Fitting a nanobody to an acyl carrier protein

Let us begin with a histidine. It sits in a loop of our target, the acyl carrier protein of Pseudoramibacter alactolyticus, surrounded by acidic side chains and greasy leucines.

Here is the target: MDVMERLGDLIGENYNLDHVELREDTRLIEDLHLDSLDMVEMVVEIEDAFDIVIPEEKMEAMENIGDVVGVIEALSGK

And here is the starting nanobody: QVQLVESGGGLVQAGGSLRLSCAVSGRTDSLEYVGWFRQAPGKEREFVAGIYASNGLTYVADSAKGRFTISRDNAKNSVYLQMDSLKPEDTALYYCAASETSGIRRVQSEDGMDYWGQGTQVTVSS

Predicted starting complex, target first:
């Protein structure tokens, strides 16, 4: 299962978004309505699920799903 | 002041359908989100489905996925919950609720709702 598919499953399960097709250009705040607390919690859930540590600068630069996928891929080496 | 009035509840046989309506009135321009919650006898009130005003993004709880659809009619200031393939376990008092805040997790919790309707009863017989 690739990173995009795993991320989609994680977000769908945690936020009741399984019925929504997530695309790389889907914006985290503007499209999914994640507030600042949601963003921190999502990062923690991603770190646990993918066994990685996301630096704060990377977290602050994430705007869309594609950014999240790219960070996961870079940090997991997979 | 914001007021929410639910309608459309009733008695239906398992496998049947109902459409719930939530009429929203008052100062509606501050609302970010409208959702449906339900409370079965002896259980806590739980999230069912919701919809954002800004982009129409919808959220549907696992128990309702594939069976319930939420929609809105901005001209009528109304939100609808179409419930298909109803089961006896869907029996509950269904509440319409609204929030002026927009965080995705907060709006799927009753603590995130600023306004509540009185509820409409849905009873599904086997």
């Amino acid at each position: 299962m690739d990173v995009m598919e795993r991320l989609g499953d994680l977000i769908g399960e945690n936020y009741n978004l399984d019925h929504v097709e997530l695309r790389e250009d889907t914006r985290l705040i503007e499209d999914l309505h994640l507030d600042s607390l949601d963003m921190v919690e999502m990062v923690v859930e991603i770190e646990d699920a993918f066994d990685i540590v996301i630096p704060e600068e990377k977290m602050e630069a994430m705007e869309n799903i594609g950014d999240v996928v790219g960070v996961i891929e870079a940090l997991s080496g997979k | 002041q914001v007021q929410l009035v639910e309608s459309g509840g009733g008695l239906v046989q398992a496998g049947g359908s109902l459409r719930l309506s939530c009429a929203v009135s008052g100062r509606t321009d501050s609302l970010e989100y409208v959702g449906w919650f339900r409370q079965a006898p002896g259980k806590e009130r739980e999230f069912v489905a919701g919809i954002y005003a800004s982009n129409g993004l919808t959220y549907v709880a696992d128990s309702a996925k594939g069976r319930f659809t939420i929609s809105r009619d901005n001209a009528k200031n109304s939100v609808y919950l179409q419930m298909d393939s109803l089961k006896p376990e869907d029996t509950a008092l269904y509440y319409c609720a609204a929030s002026e805040t927009s965080g995705i997790r907060r709006v799927q919790s009753e603590d995130g709702m600023d306004y509540w309707g009185q509820g409409t009863q849905v009873t599904v017989s086997s």

Every structure and every change in binding comes from a computer prediction, and none is measured. Residues are numbered sequentially along each chain, without an antibody numbering scheme.

That histidine is His33. The binder's CDR2 loop meets it with Tyr52 and Asn55, while Leu57 rests on the target's Leu17, Val20 and Leu32. From CDR3, Ile104 lies against the target's Tyr15, Leu17, Leu34 and Asp38. Each mutant is built on the best design so far, the incumbent, and compared with it.

1. Carrying S102R+R105S, the binder is predicted to attach more firmly. In CDR3, Arg105 gives up its contact with the target's Tyr15 and its salt bridges to Glu41 and Glu45, while Ser105 hydrogen-bonds to Asp38. Ser102 only grazed the target's His33, and Arg102 finds no stable partner. We cannot yet divide the credit, and we keep both mutations.

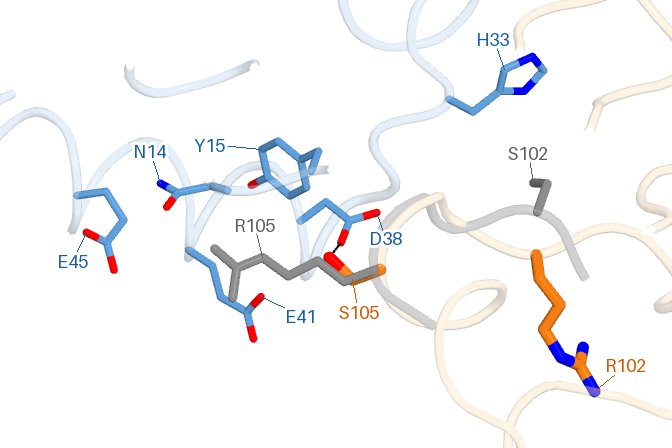
R105S+S102R near the target's His33, Asp38, Glu41 and Glu45, with old side chains gray, new ones orange and target residues blue. These views use one predicted model apiece and draw its polar contacts as dashes; the text counts only contacts that most of the models share.

2. As a result of Y59Q, predicted affinity increases greatly. In CDR2, the tyrosine leaned on the target's Leu17; glutamine hydrogen-bonds to the backbone of Tyr15 and lies against Asn16. The binder's Thr58 also trades a backbone bond to His19 for bonds to Asp18. A slimmer polar side chain probably lets the backbones pair better. Gln59 stays.

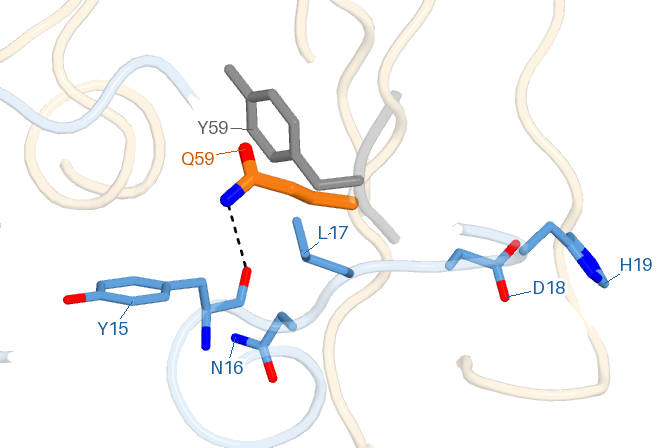
Y59Q beside the target's Tyr15 through His19.

3. The predicted outcome for L57Y is a large loss. Leucine fitted against the target's Leu17, Val20 and Leu32, and with tyrosine no reliable binding arrangement emerges. The ring may be too bulky for this hydrophobic patch.

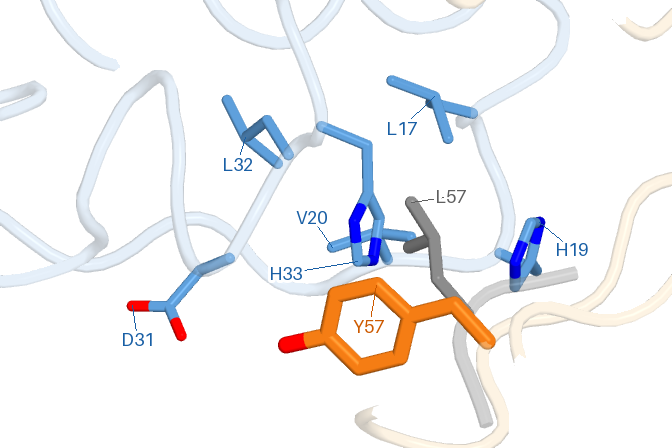
L57Y near the target's Leu17, Val20 and Leu32.

4. The G103I+I104V mutant is expected to bind far worse. Gly103 skimmed the target's His33, Asp35 and Asp38, while Ile104 combined side-chain packing with backbone hydrogen bonds to His33 and Asp38. The complex now cannot be placed with confidence. Either crowding at 103 or reduced packing at 104 could be responsible.

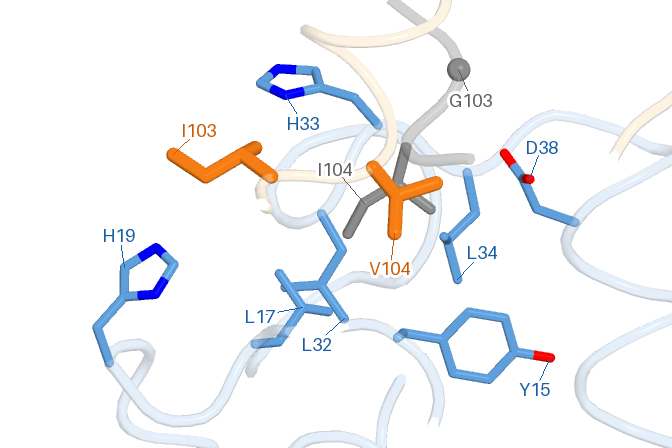
I104V+G103I near the target's Tyr15, His33, Leu34 and Asp38.

5. With S105R, the modelled complex appears less stable than the incumbent. Arginine regains the target's Tyr15 and both glutamate salt bridges, but serine's bond to Asp38 disappears. Exposed salt bridges compete with water, which may be why the short hydrogen bond does better. Ser105 therefore probably contributed to our first gain.

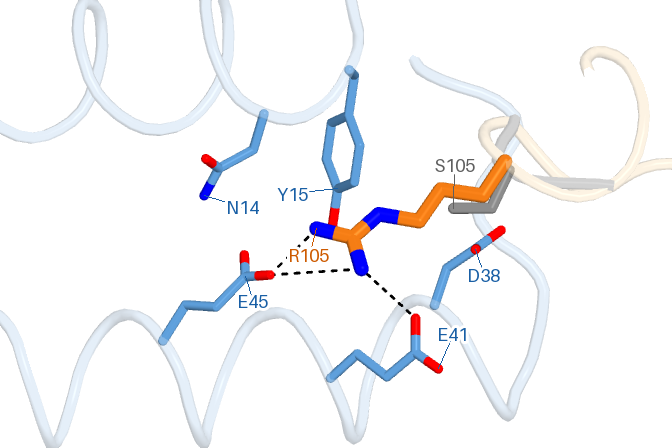
S105R near the target's Tyr15, Asp38, Glu41 and Glu45.

6. If L57R+I104N is introduced, the computed verdict is severe impairment. Both original residues covered hydrophobic target side chains, and the mutant has no dependable docked structure. Burying charged or polar groups there is likely costly, though we cannot separate the two mutations.

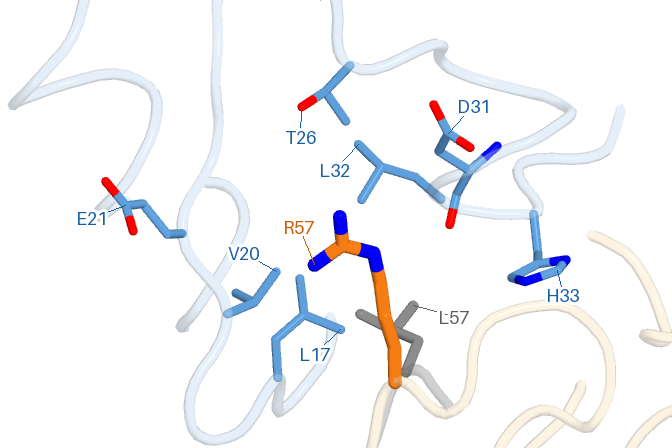
L57R, overlaid on the incumbent's pose, near the target's Leu17, Val20 and Leu32.

7. Carrying S54N, the binder is predicted to attach less firmly. In CDR2, Ser54 only brushed the target's His33, whereas asparagine hydrogen-bonds to it and to the backbone of Glu30. These added contacts do not explain the decline.

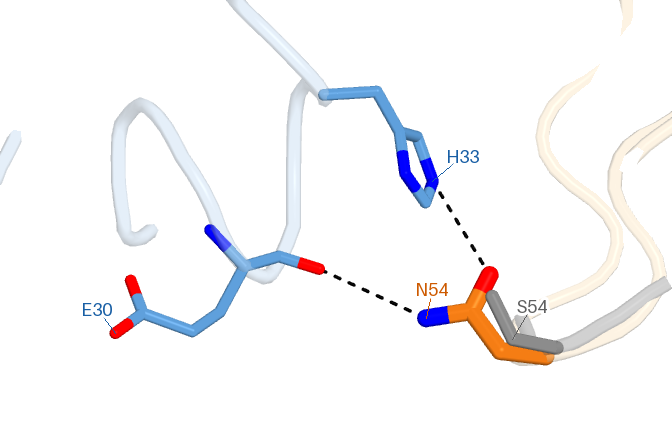
S54N beside the target's Glu30 and His33.

8. As a result of N55V+I104F, predicted affinity falls sharply. Asn55 hydrogen-bonded to the target's His33 and the backbone of Asp31, which a valine side chain cannot do. Phenylalanine may also overfill the space around Ile104. The model offers no trustworthy complex to tell us which matters.

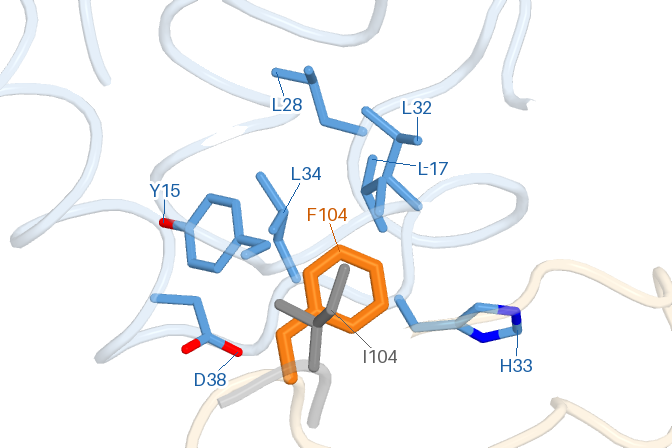
I104F, overlaid on the incumbent's pose, near the target's Tyr15, Leu17 and Leu34.

9. For N55E+L57H, the computed result is a heavy loss. Glutamate replaces a hydrogen-bond donor with negative charge near the target's Glu30 and Asp31, and histidine brings a polar ring to leucine's greasy patch. Both are plausible liabilities, and the docking becomes uncertain.

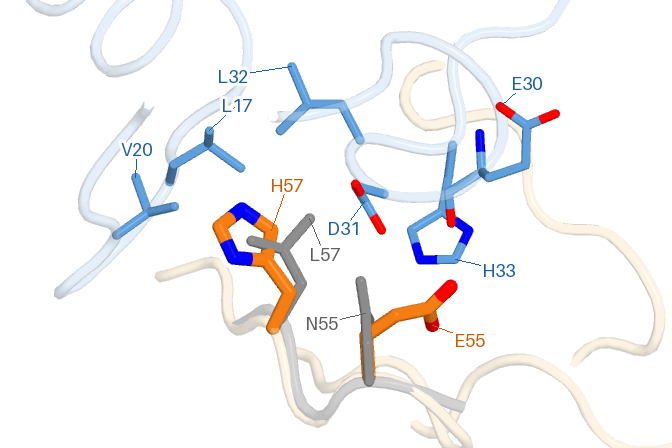
L57H+N55E, overlaid on the incumbent's pose, near the target's Leu17, Asp31 and His33.

10. The N55R+Q108N mutant is predicted to bind much worse. The binder docks differently, with Arg55 leaving the target's Asp31 and His33 for a salt bridge to Glu47. In CDR3, Gln108 hydrogen-bonded to the target's Asn16 and the backbone of Tyr15; the shorter asparagine holds nothing consistently. The new salt bridge apparently cannot replace the original fit.

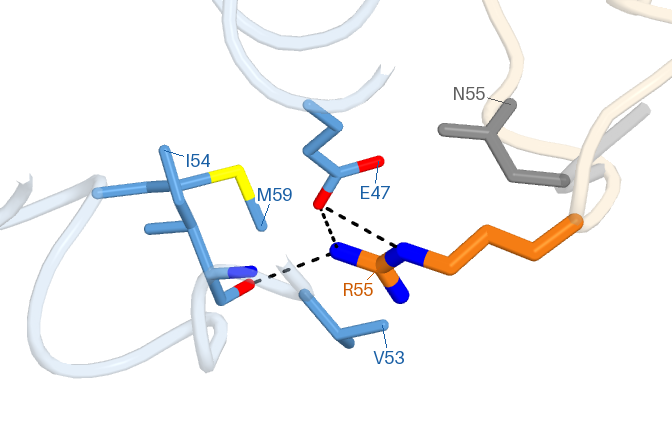
N55R, with the old binder overlaid on the new pose, near the target's Glu47, Val53 and Ile54.

11. With Q59M+G103H, the modelled complex looks far less stable. Methionine touches the target's Asn16 and Leu17 but lacks glutamine's bond to the Tyr15 backbone. His103 presses on the target's Asp35, while Ile104 loses its contact with Leu34 and its bond to Asp38. Either mutation could be doing the damage.

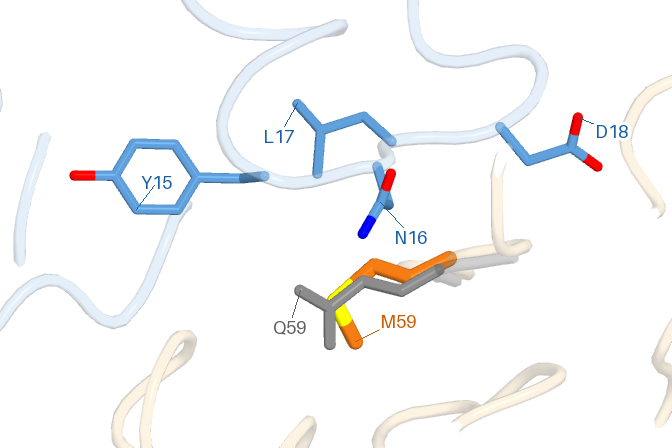
Q59M beside the target's Tyr15, Asn16 and Leu17.

12. If G103Y is introduced, we expect binding to be badly impaired. Where glycine made only light contact, tyrosine lies on the target's Leu34 and Asp35. But Ile104 lets go of Asp38, and Asn55 loses its bond to His33. With position 103 changed alone, we can infer that bulk here disturbs neighbouring contacts.

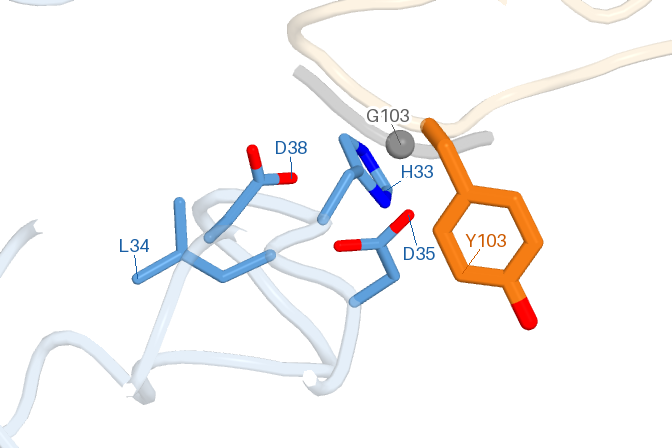
G103Y near the target's His33, Leu34, Asp35 and Asp38.

13. Carrying Y52L, the binder is predicted to attach far less firmly. Tyr52 lay against the target's His33, and leucine yields no convincing complex. The flat aromatic ring may support the histidine, or shape CDR2, in a way a branched chain cannot.

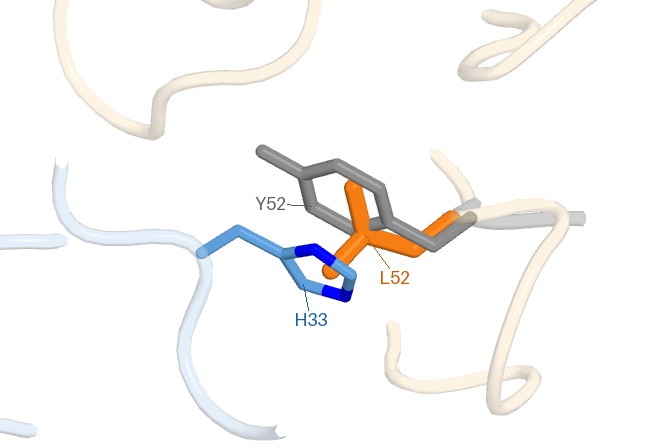
Y52L, overlaid on the incumbent's pose, beside the target's His33.

14. As a result of L31I+S54D, predicted affinity increases. The binder's position 31, in CDR1, makes no lasting target contact either way. Asp54 turns serine's glancing touch on the target's His33 into packing and a hydrogen bond, while Asn55 releases that histidine. A carboxylate suits histidine, but asparagine bonded here too without benefit, and Ile31 may act indirectly. Both mutations go forward.

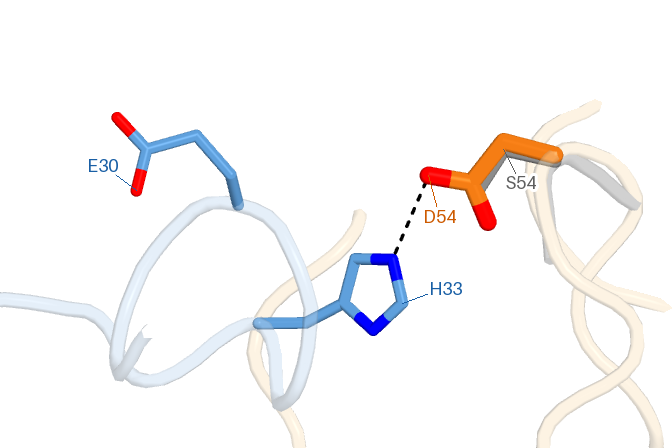
S54D beside the target's Glu30 and His33.

15. The predicted outcome for Q59Y+R102S is a large loss. In the current incumbent, Arg102 bonds to the target's His33 and the backbone of Glu30; serine hardly reaches His33. Tyr59 leaves the target's Tyr15 and Asn16 for Leu17 and Leu32, and Thr58 slips from Asp18 back to His19. Both reversions probably contribute.

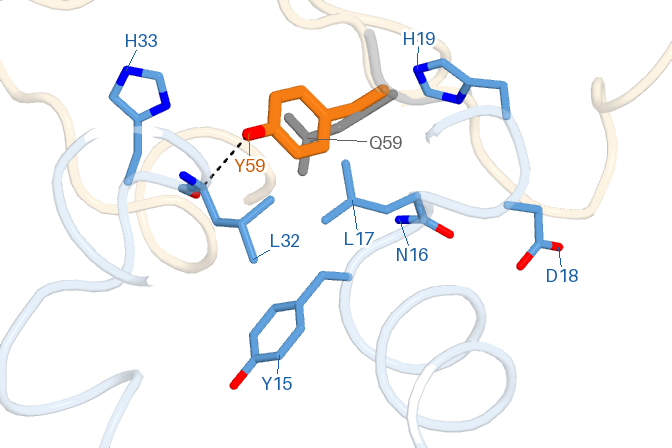
Q59Y near the target's Tyr15 through His19 and Leu32.

16. The Q59Y+S105R mutant is expected to bind worse. Tyr59 again loses the bond to the target's Tyr15, Thr58 shifts to His19, and Arg105 recovers its salt bridges to Glu41 and Glu45. The decline is milder than in the previous mutant, which hints that retaining Arg102 helps, although position 105 differs too.

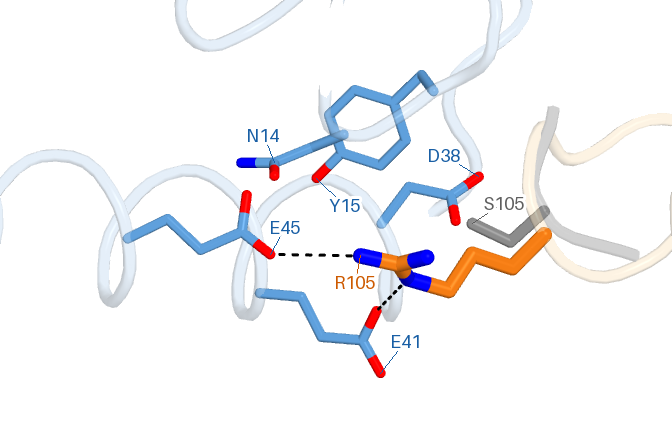
S105R near the target's Tyr15, Asp38, Glu41 and Glu45.

17. With D54S+T58K, the modelled complex appears about as stable as the incumbent. Ser54 nearly loses touch with the target's His33, but Asn55 and Leu57 pick it up. Lys58 loses one bond to the target's Asp18 yet keeps the backbone pairing. These positions seem tolerant, unless the effects cancel. The incumbent stays.

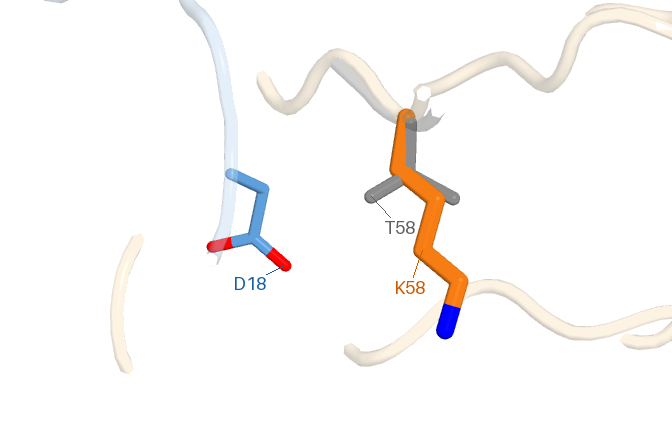
T58K beside the target's Asp18.

18. If G103T+I104P is introduced, the computed verdict is major impairment, with no credible docking. Threonine adds bulk where glycine lay close to the target. Proline has no backbone NH and restricts the loop, so it likely disrupts the bonds Ile104 made to the target's His33 and Asp38.

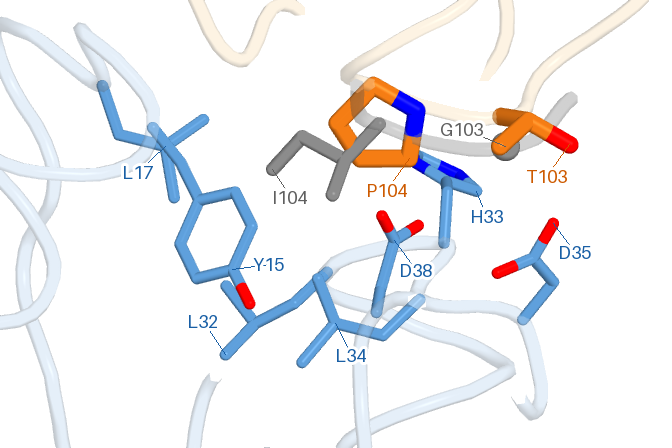
I104P+G103T near the target's His33, Leu34, Asp35 and Asp38.

19. Carrying D54R+I104T, the binder is predicted to attach much less firmly. Arginine reverses the charge of a residue that bonded to the target's His33, and threonine offers less hydrophobic surface to Tyr15 and Leu34. No well-defined complex forms in the model, and either change might account for that.

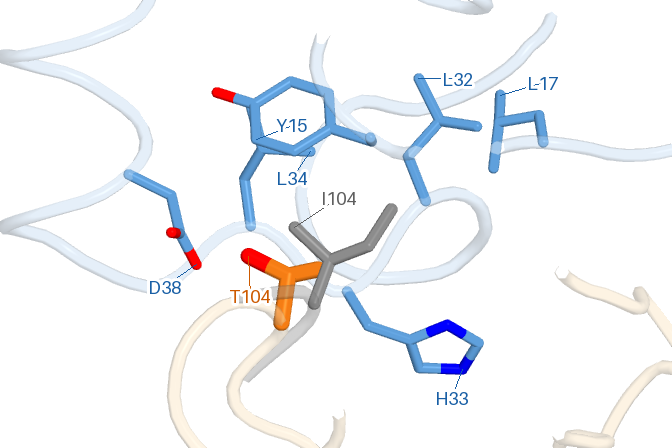
I104T, overlaid on the incumbent's pose, near the target's Tyr15, Leu34 and Asp38.

Our best design is therefore mutant 14, carrying L31I+S54D+Y59Q+S102R+R105S. It has a confidently modelled interface and is predicted to bind far better than the start.

Its sequence is: QVQLVESGGGLVQAGGSLRLSCAVSGRTDSIEYVGWFRQAPGKEREFVAGIYADNGLTQVADSAKGRFTISRDNAKNSVYLQMDSLKPEDTALYYCAASETRGISRVQSEDGMDYWGQGTQVTVSS

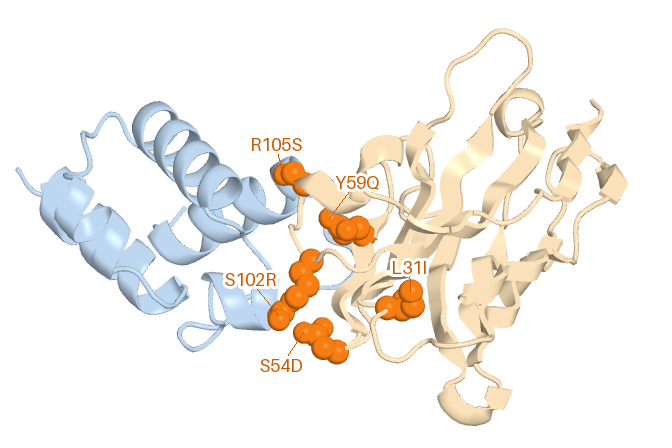
The final complex, with the target pale blue, the binder pale orange and side chains that differ from the start as orange spheres.

So what does this target want? The predictions favor two aliphatic anchors on the binder: Leu57 against the target's Leu17, Val20 and Leu32, and Ile104 against its Tyr15 and Leu34. Every replacement of either fares badly, though Ile104 is never changed alone. Around the target's His33, they favor aromatic Tyr52 with hydrogen-bonding Asn55 and Arg102 nearby; Asp54 fits but may be dispensable.

Along the target's Tyr15 to Asp18, they favor backbone pairing through the binder's positions 58 and 60, supported by polar Gln59, the clearest single gain, and by Gln108. Near the target's Asp38, they favor small residues, Gly103 and Ser105.

They argue against bulk at 103, rings or charges at the anchors, and chasing the target's glutamates with an arginine at 105. Acidic as this protein is, the predictions favor a close fit and well-placed hydrogen bonds over extra salt bridges.